Biochemist: The target is an FPG-type domain-containing protein from Bacteroides, possibly just one domain of it. The site mixes greasy side chains with lysines and arginines, so how does a small helical binder cover the hydrocarbon without stranding those charges away from water?

The target sequence is MSTVQIYDLYAQKIADITNVPYPYIVILRDKNLLNLKEARDKLIRHDYWKLVKTNKFTHNQILENLAGIYDVNKRQILYAIKFKPKRTYYCQQCGSQLSKIKFIRNNGICDRCISNQIKL

The starting 64-residue minibinder is SRRETKRFIRNKFRTPEELAAFRNALERLFDFFAADGDGPLPILMTLQSYLNIVDEIRRDRAAQ

This is the structural model for those sequences.
């Protein structure tokens, strides 16, 4: 399967899950900004937890199913579903609680403190 | 470059409705990729960059 065919497959799956119109996802593909491994691994994690929530399959049955769908071995499935513990992040300046993403986006500082740092 | 990306987005999404729809799409994609709380991903950084550019375009248009 060619790289373009793999891109189209993952883009369509993402569109179906997110209700984002497919052309917007294609923009990211055309800009070469959709990493194939990251997209695949995210789709695997999404599908894994969806199947777990049905309570219809054993862990090994899920691994075999996903390995077939994504054309990878079970070790690659296990790697993709690795669970990381939740961490709490705090603004380094005021101590307000931050999400991991906000902490990363703002280099450790909440929106309010960033406004204060921009004082000119 | 960021300037070329901004020009591309500005020219492709000319109405406030079109730009808002694109911004909503970027946020949904960001939320999908961010849901596991895993470390920073190039996709998340790209989506954040595009969100920032869209917000810049919105501010530019509102100032006119």
């Amino acid at each position: 399967m060619s790289t373009v065919q793999i891109y189209d497959l993952y883009a369509q799956k993402i569109a179906d899950i997110t209700n984002v119109p497919y052309p917007y996802i294609v923009i990211l593909r055309d800009k070469n900004l959709l990493n194939l491994k990251e997209a695949r691994d995210k789709l695997i994690r999404h599908d894994y937890w969806k199947l777990v929530k049905t309570n219809k399959f054993t862990h090994n049955q899920i691994l075999e199913n996903l390995a077939g769908i994504y054309d990878v071995n079970k070790r690659q499935i296990l790697y993709a579903i690795k669970f990381k513990p939740k961490r709490t992040y705090y603004c380094q300046q005021c101590g307000s609680q931050l999400s991991k993403i906000k902490f990363i986006r703002n280099n450790g500082i909440c929106d309010r403190c960033i406004s204060n740092q921009i004082k000119l | 470059s960021r300037r070329e990306t901004k020009r591309f987005i500005r020219n492709k999404f000319r109405t406030p409705e079109e730009l808002a729809a694109f911004r909503n799409a970027l946020e949904r994609l960001f939320d999908f990729f961010a849901a596991d709380g895993d470390g920073p991903l190039p996709i998340l950084m790209t989506l954040q960059s595009y969100l920032n550019i869209v917000d810049e375009i919105r501010r530019d248009r509102a100032a006119q």

Structural biologist: We can compare each candidate with the reference, meaning the best design so far. All the structures are computed models, and the binding outcomes are predictions drawn from them, not measurements.

Biochemist: What does P42L do in the binder's third helix?

Structural biologist: It is predicted to be tolerated, with no real gain, so the reference stands. Proline rests against target E38. Leucine keeps that contact, reaches target N35 and hydrogen-bonds to E38 through its backbone, but these additions bring no evident benefit.

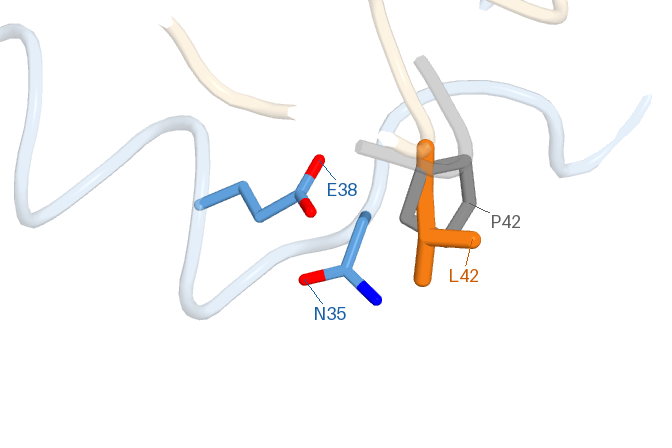
Binder P42L beside target N35 and E38, with the old side chain gray, the new one orange and target residues blue. These views use one predicted model apiece and draw its polar contacts as dashes; a bond that most other predictions lack is treated as absent in the text.

Biochemist: And R28E with L29P, in the second helix?

Structural biologist: That candidate scores far below the reference. Binder R28 hydrogen-bonds to the backbone of target N19, and binder L29 lies against target V20 and I25. After the substitutions, the model cannot place the binder reliably. Proline may disrupt the helix, but the charge reversal could also contribute.

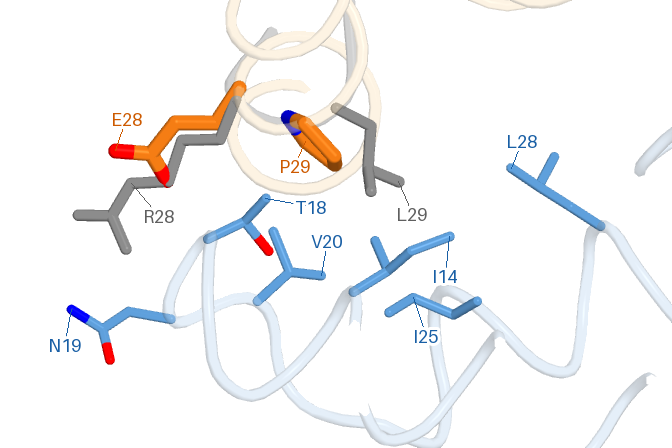
R28E and L29P, laid onto the earlier pose, near target N19, V20 and I25.

Biochemist: How about F13Y, in the first loop, with D60E in the third helix?

Structural biologist: They score level with the reference and are not kept. Tyrosine preserves the phenylalanine's contact with target Y24 but loses target I27. Neither acid at binder position 60 engages the target consistently.

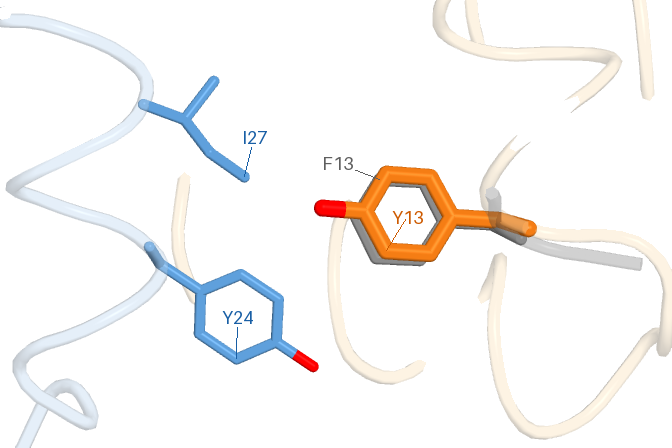
F13Y beside target Y24 and I27.

Biochemist: What about I43K and L47I, both in the third helix?

Structural biologist: The pair is predicted to be damaging. Binder I43 sits against target L34 and E38, whereas lysine turns to target L33 and hydrogen-bonds to the backbone there and at N32. Binder position 47 loses its hold on target L28, though other binder residues reach it. The new polar bonds may not repay the lost hydrophobic packing, but neither substitution can be blamed alone.

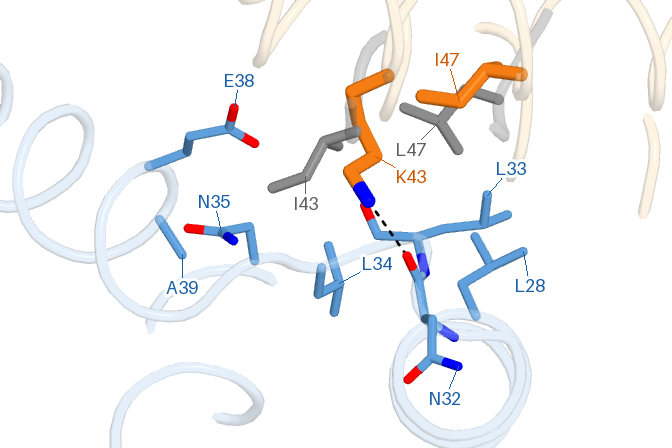
I43K and L47I near target L28, N32, L33, L34 and E38.

Biochemist: What happens with G39K and P40D, in the loop before the third helix?

Structural biologist: This candidate is superior by the score and becomes the reference. The glycine only grazes target K100, and the proline has no lasting partner. Now binder K39 hydrogen-bonds to the target backbone at Y79, A80 and K82, while binder D40 forms a salt bridge with target R45. Binder D38 also reaches target R87. K39 lies close to the positive R45, a repulsion that D40 may offset, so the credit belongs to the pair.

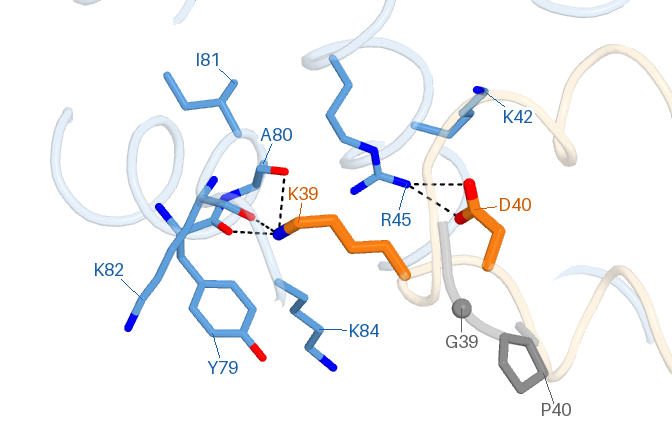
G39K and P40D near target R45, Y79, A80 and K82, with the old binder laid onto the new pose.

Biochemist: Building on that, what do A21M and F32E do in the second helix?

Structural biologist: They score below the reference. Binder position 21 only brushes target Y24 either way. Binder F32, however, nestles among target I14, I17, T18, K42 and H46. Glutamate gains a salt bridge with K42 but gives up both isoleucines and the histidine. I infer that the ring's coverage is worth more than the charge pair, although the methionine's effect is not separated.

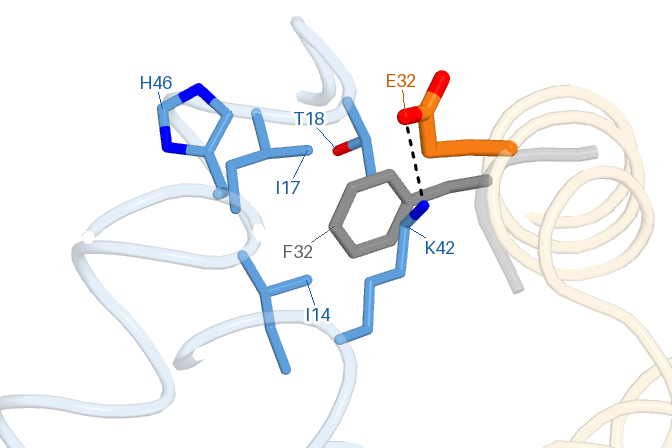
F32E among target I14, I17, T18, K42 and H46.

Biochemist: And D36Q alone, at the end of that helix?

Structural biologist: It is inferior by the score. Binder D36 forms salt bridges with target K42 and R45. Neutral glutamine still touches K42 but makes neither bridge, which suggests that negative charge matters here.

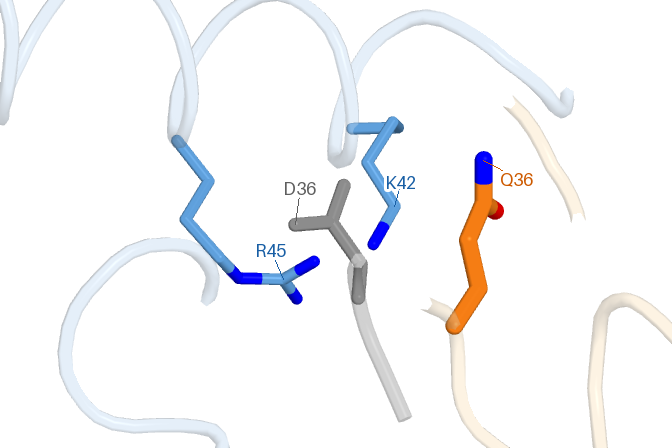
D36Q beside target K42 and R45.

Biochemist: What if F13Y comes with R28K?

Structural biologist: That combination is predicted to be advantageous, and both substitutions enter the reference. Either ring at binder position 13 meets target Y24. Lysine keeps the arginine's contact with target V20 but drops its hydrogen bond to the N19 backbone. Binder K39 loses some backbone bonds too, so the contacts do not explain the gain.

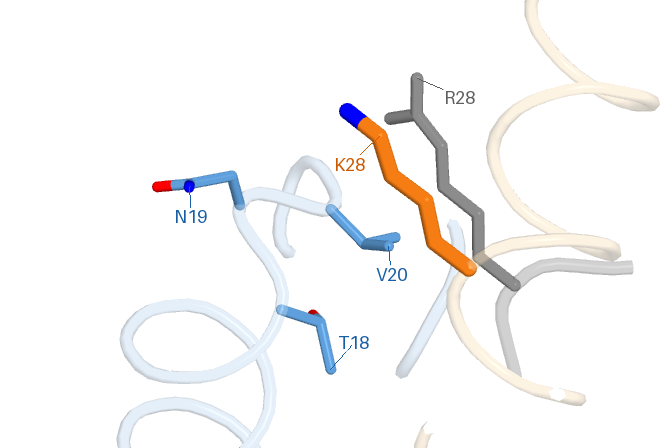
R28K beside target T18, N19 and V20.

Biochemist: How do F22H and Y50H fare, in the second and third helices?

Structural biologist: Together they are predicted to be severely damaging. Binder F22 touches target Y24 and I27, and histidine retains only Y24. At binder position 50, histidine lets go of target L33. Smaller, more polar rings plausibly suit these greasy partners less well, but their shares of the loss are unknown.

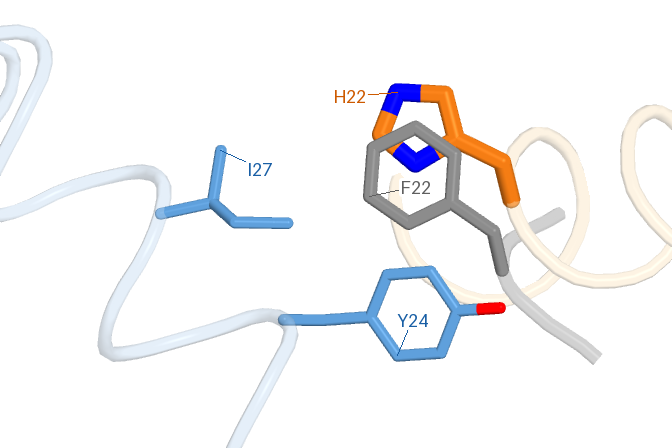
F22H beside target Y24 and I27.

Biochemist: What does P42Y give in the third helix?

Structural biologist: It scores below the reference. In this background neither proline nor tyrosine has a persistent target contact, leaving the decline unexplained. Leucine is tolerated here in the starting design, so I cannot say that proline is required.

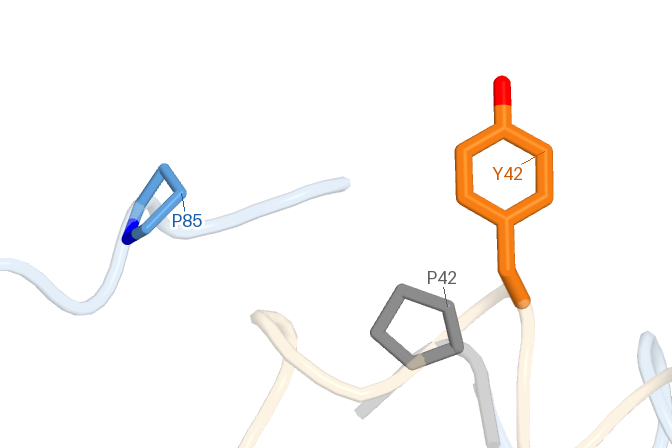
P42Y with target P85.

Biochemist: And Y50A, further along that helix?

Structural biologist: The candidate scores above the reference and replaces it. Tyrosine leans on target L33, which alanine hardly reaches. Meanwhile binder T5 picks up L33, binder F22 meets target L28, and binder A25 regains target V20. Removing the ring may let the helices settle differently, and alanine also favors helix formation. This hints that lost contact with L33 does not by itself explain the histidine pair's result.

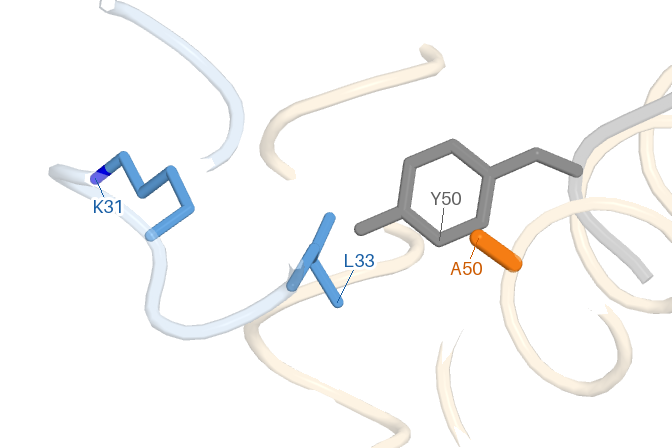
Y50A beside target K31 and L33.

Biochemist: What about L41N, at the start of the third helix?

Structural biologist: The prediction is that it is damaging. Binder L41 fits against target R87, Y89 and I104, while asparagine merely skims target E38 and K42. The binder shifts, and its D36 loses the salt bridges to target K42 and R45. The leucine appears to be a hydrophobic anchor.

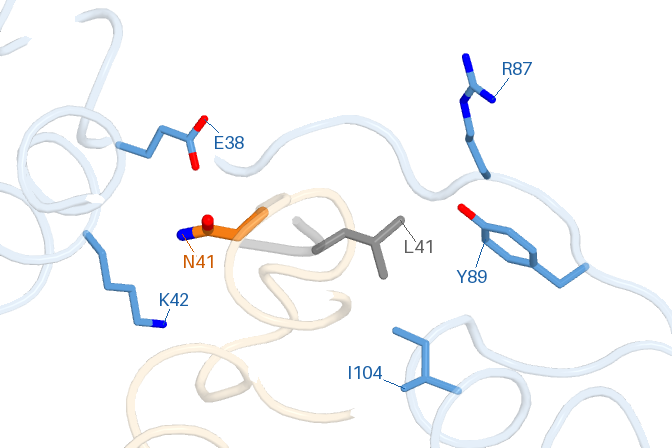
L41N near target E38, K42, R87, Y89 and I104.

Biochemist: What happens on reverting the first loop with Y13F?

Structural biologist: The score is essentially unchanged, so tyrosine stays. Both rings rest on target Y24, and the hydroxyl seems dispensable. That points to R28K as the likelier source of their joint gain.

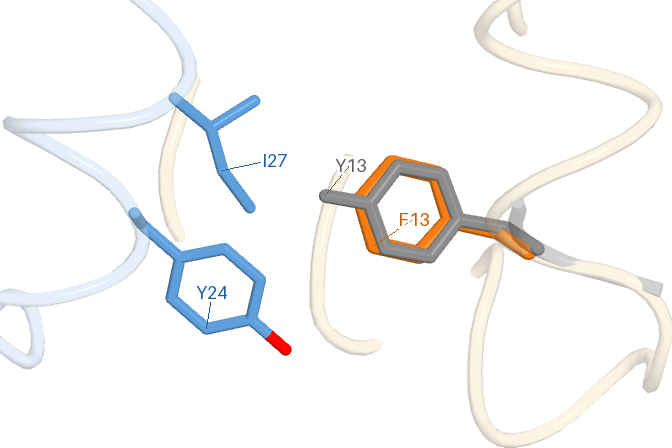
Y13F beside target Y24 and I27.

Biochemist: And D36Y in the second helix, with Q48F in the third?

Structural biologist: By the score, this candidate is inferior. Tyrosine forfeits the aspartate's salt bridges with target K42 and R45, echoing the glutamine result. Binder Q48 lies along target I104 and R105, but phenylalanine finds no regular partner. Either loss could contribute.

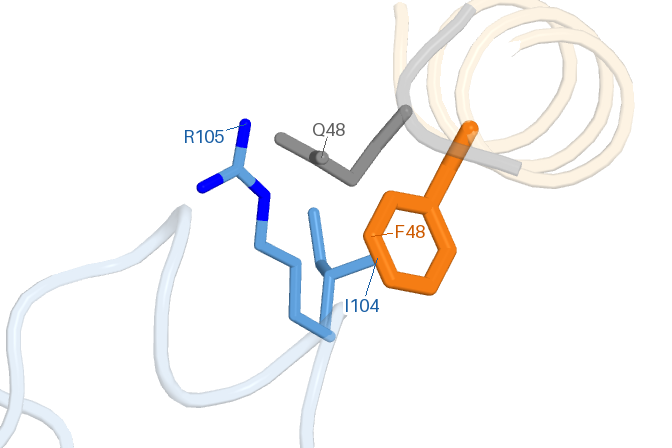
Q48F beside target I104 and R105.

Biochemist: How about A25V with S49K, in those same helices?

Structural biologist: They are predicted to be tolerated, without improvement, and are not carried forward. Valine touches target V20 and Y24 just as alanine does. Lysine reaches target N107, where serine has no stable contact, yet the pair brings no net reward.

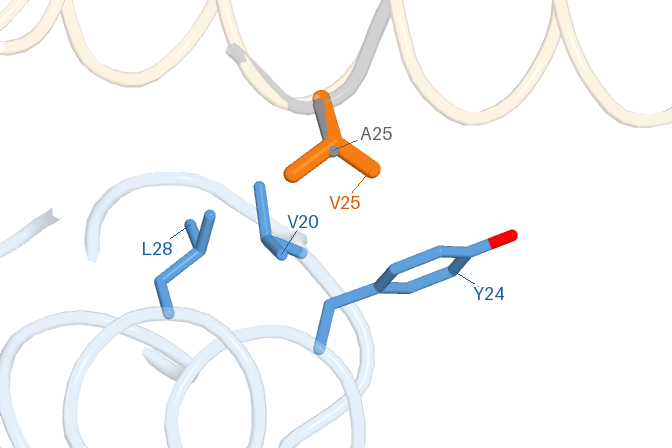
A25V beside target V20, Y24 and L28.

Biochemist: What do F32M and F33L do in the second helix?

Structural biologist: The candidate falls far below the reference in score. Binder F32 contacts target I17, T18, K42, L43 and H46, while binder F33 covers target L34, A39 and K42. With both rings replaced, no dependable binding arrangement emerges. The replacements are still hydrophobic, so size and shape probably matter at one or both positions.

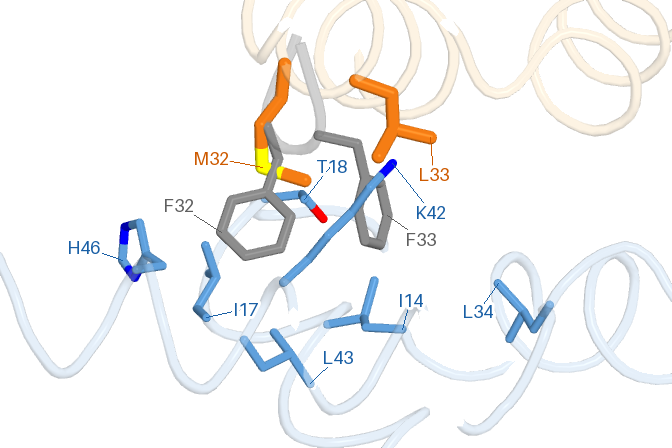
F32M and F33L among target I17, T18, L34, K42, L43 and H46.

Biochemist: And L41A in the third helix?

Structural biologist: It scores below the reference. Alanine loses the leucine's contacts with target R87, Y89 and I104 and scarcely meets target E38. Taken with asparagine, this suggests that the position needs nonpolar bulk.

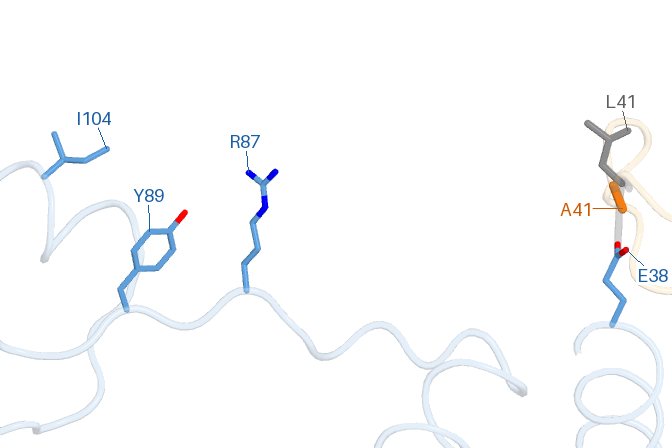
L41A near target E38, R87, Y89 and I104.

Biochemist: Which design comes out best overall?

Structural biologist: The one carrying F13Y, R28K, G39K, P40D and Y50A. It scores far above the start, and its modeled interface is confident.

Its sequence is SRRETKRFIRNKYRTPEELAAFRNALEKLFDFFAADGDKDLPILMTLQSALNIVDEIRRDRAAQ

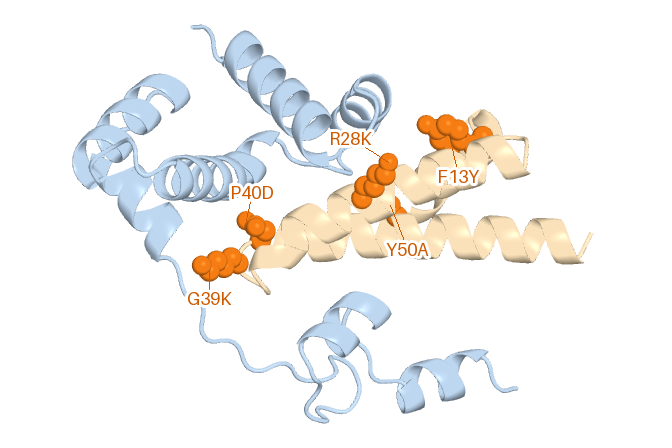
The final complex, with the target pale blue, the binder pale orange and side chains that differ from the start as orange spheres.

Biochemist: So what does this target want from a binder?

Structural biologist: The predictions favor large hydrophobic side chains backed by well-placed acids. Binder F32 and F33 cover the surface around target K42, and binder L41 sits against target R87, Y89 and I104. Binder F22 and L29 extend the packing across target V20, Y24, I25 and L28, though their support comes only from paired substitutions. Among the charges, the models favor binder D36 facing target K42 and R45, and the binder K39 and D40 pair beside R45, with binder D38 reaching target R87. On the binder, they also prefer alanine to tyrosine at 50, probably prefer lysine to arginine at 28, and accept phenylalanine or tyrosine at 13.

They argue against neutralizing binder D36, making L41 small or polar, replacing both central phenylalanines, or putting tyrosine at 42. Less certainly, they warn against proline within the second helix and against trading hydrophobic packing for a new salt bridge or hydrogen bond.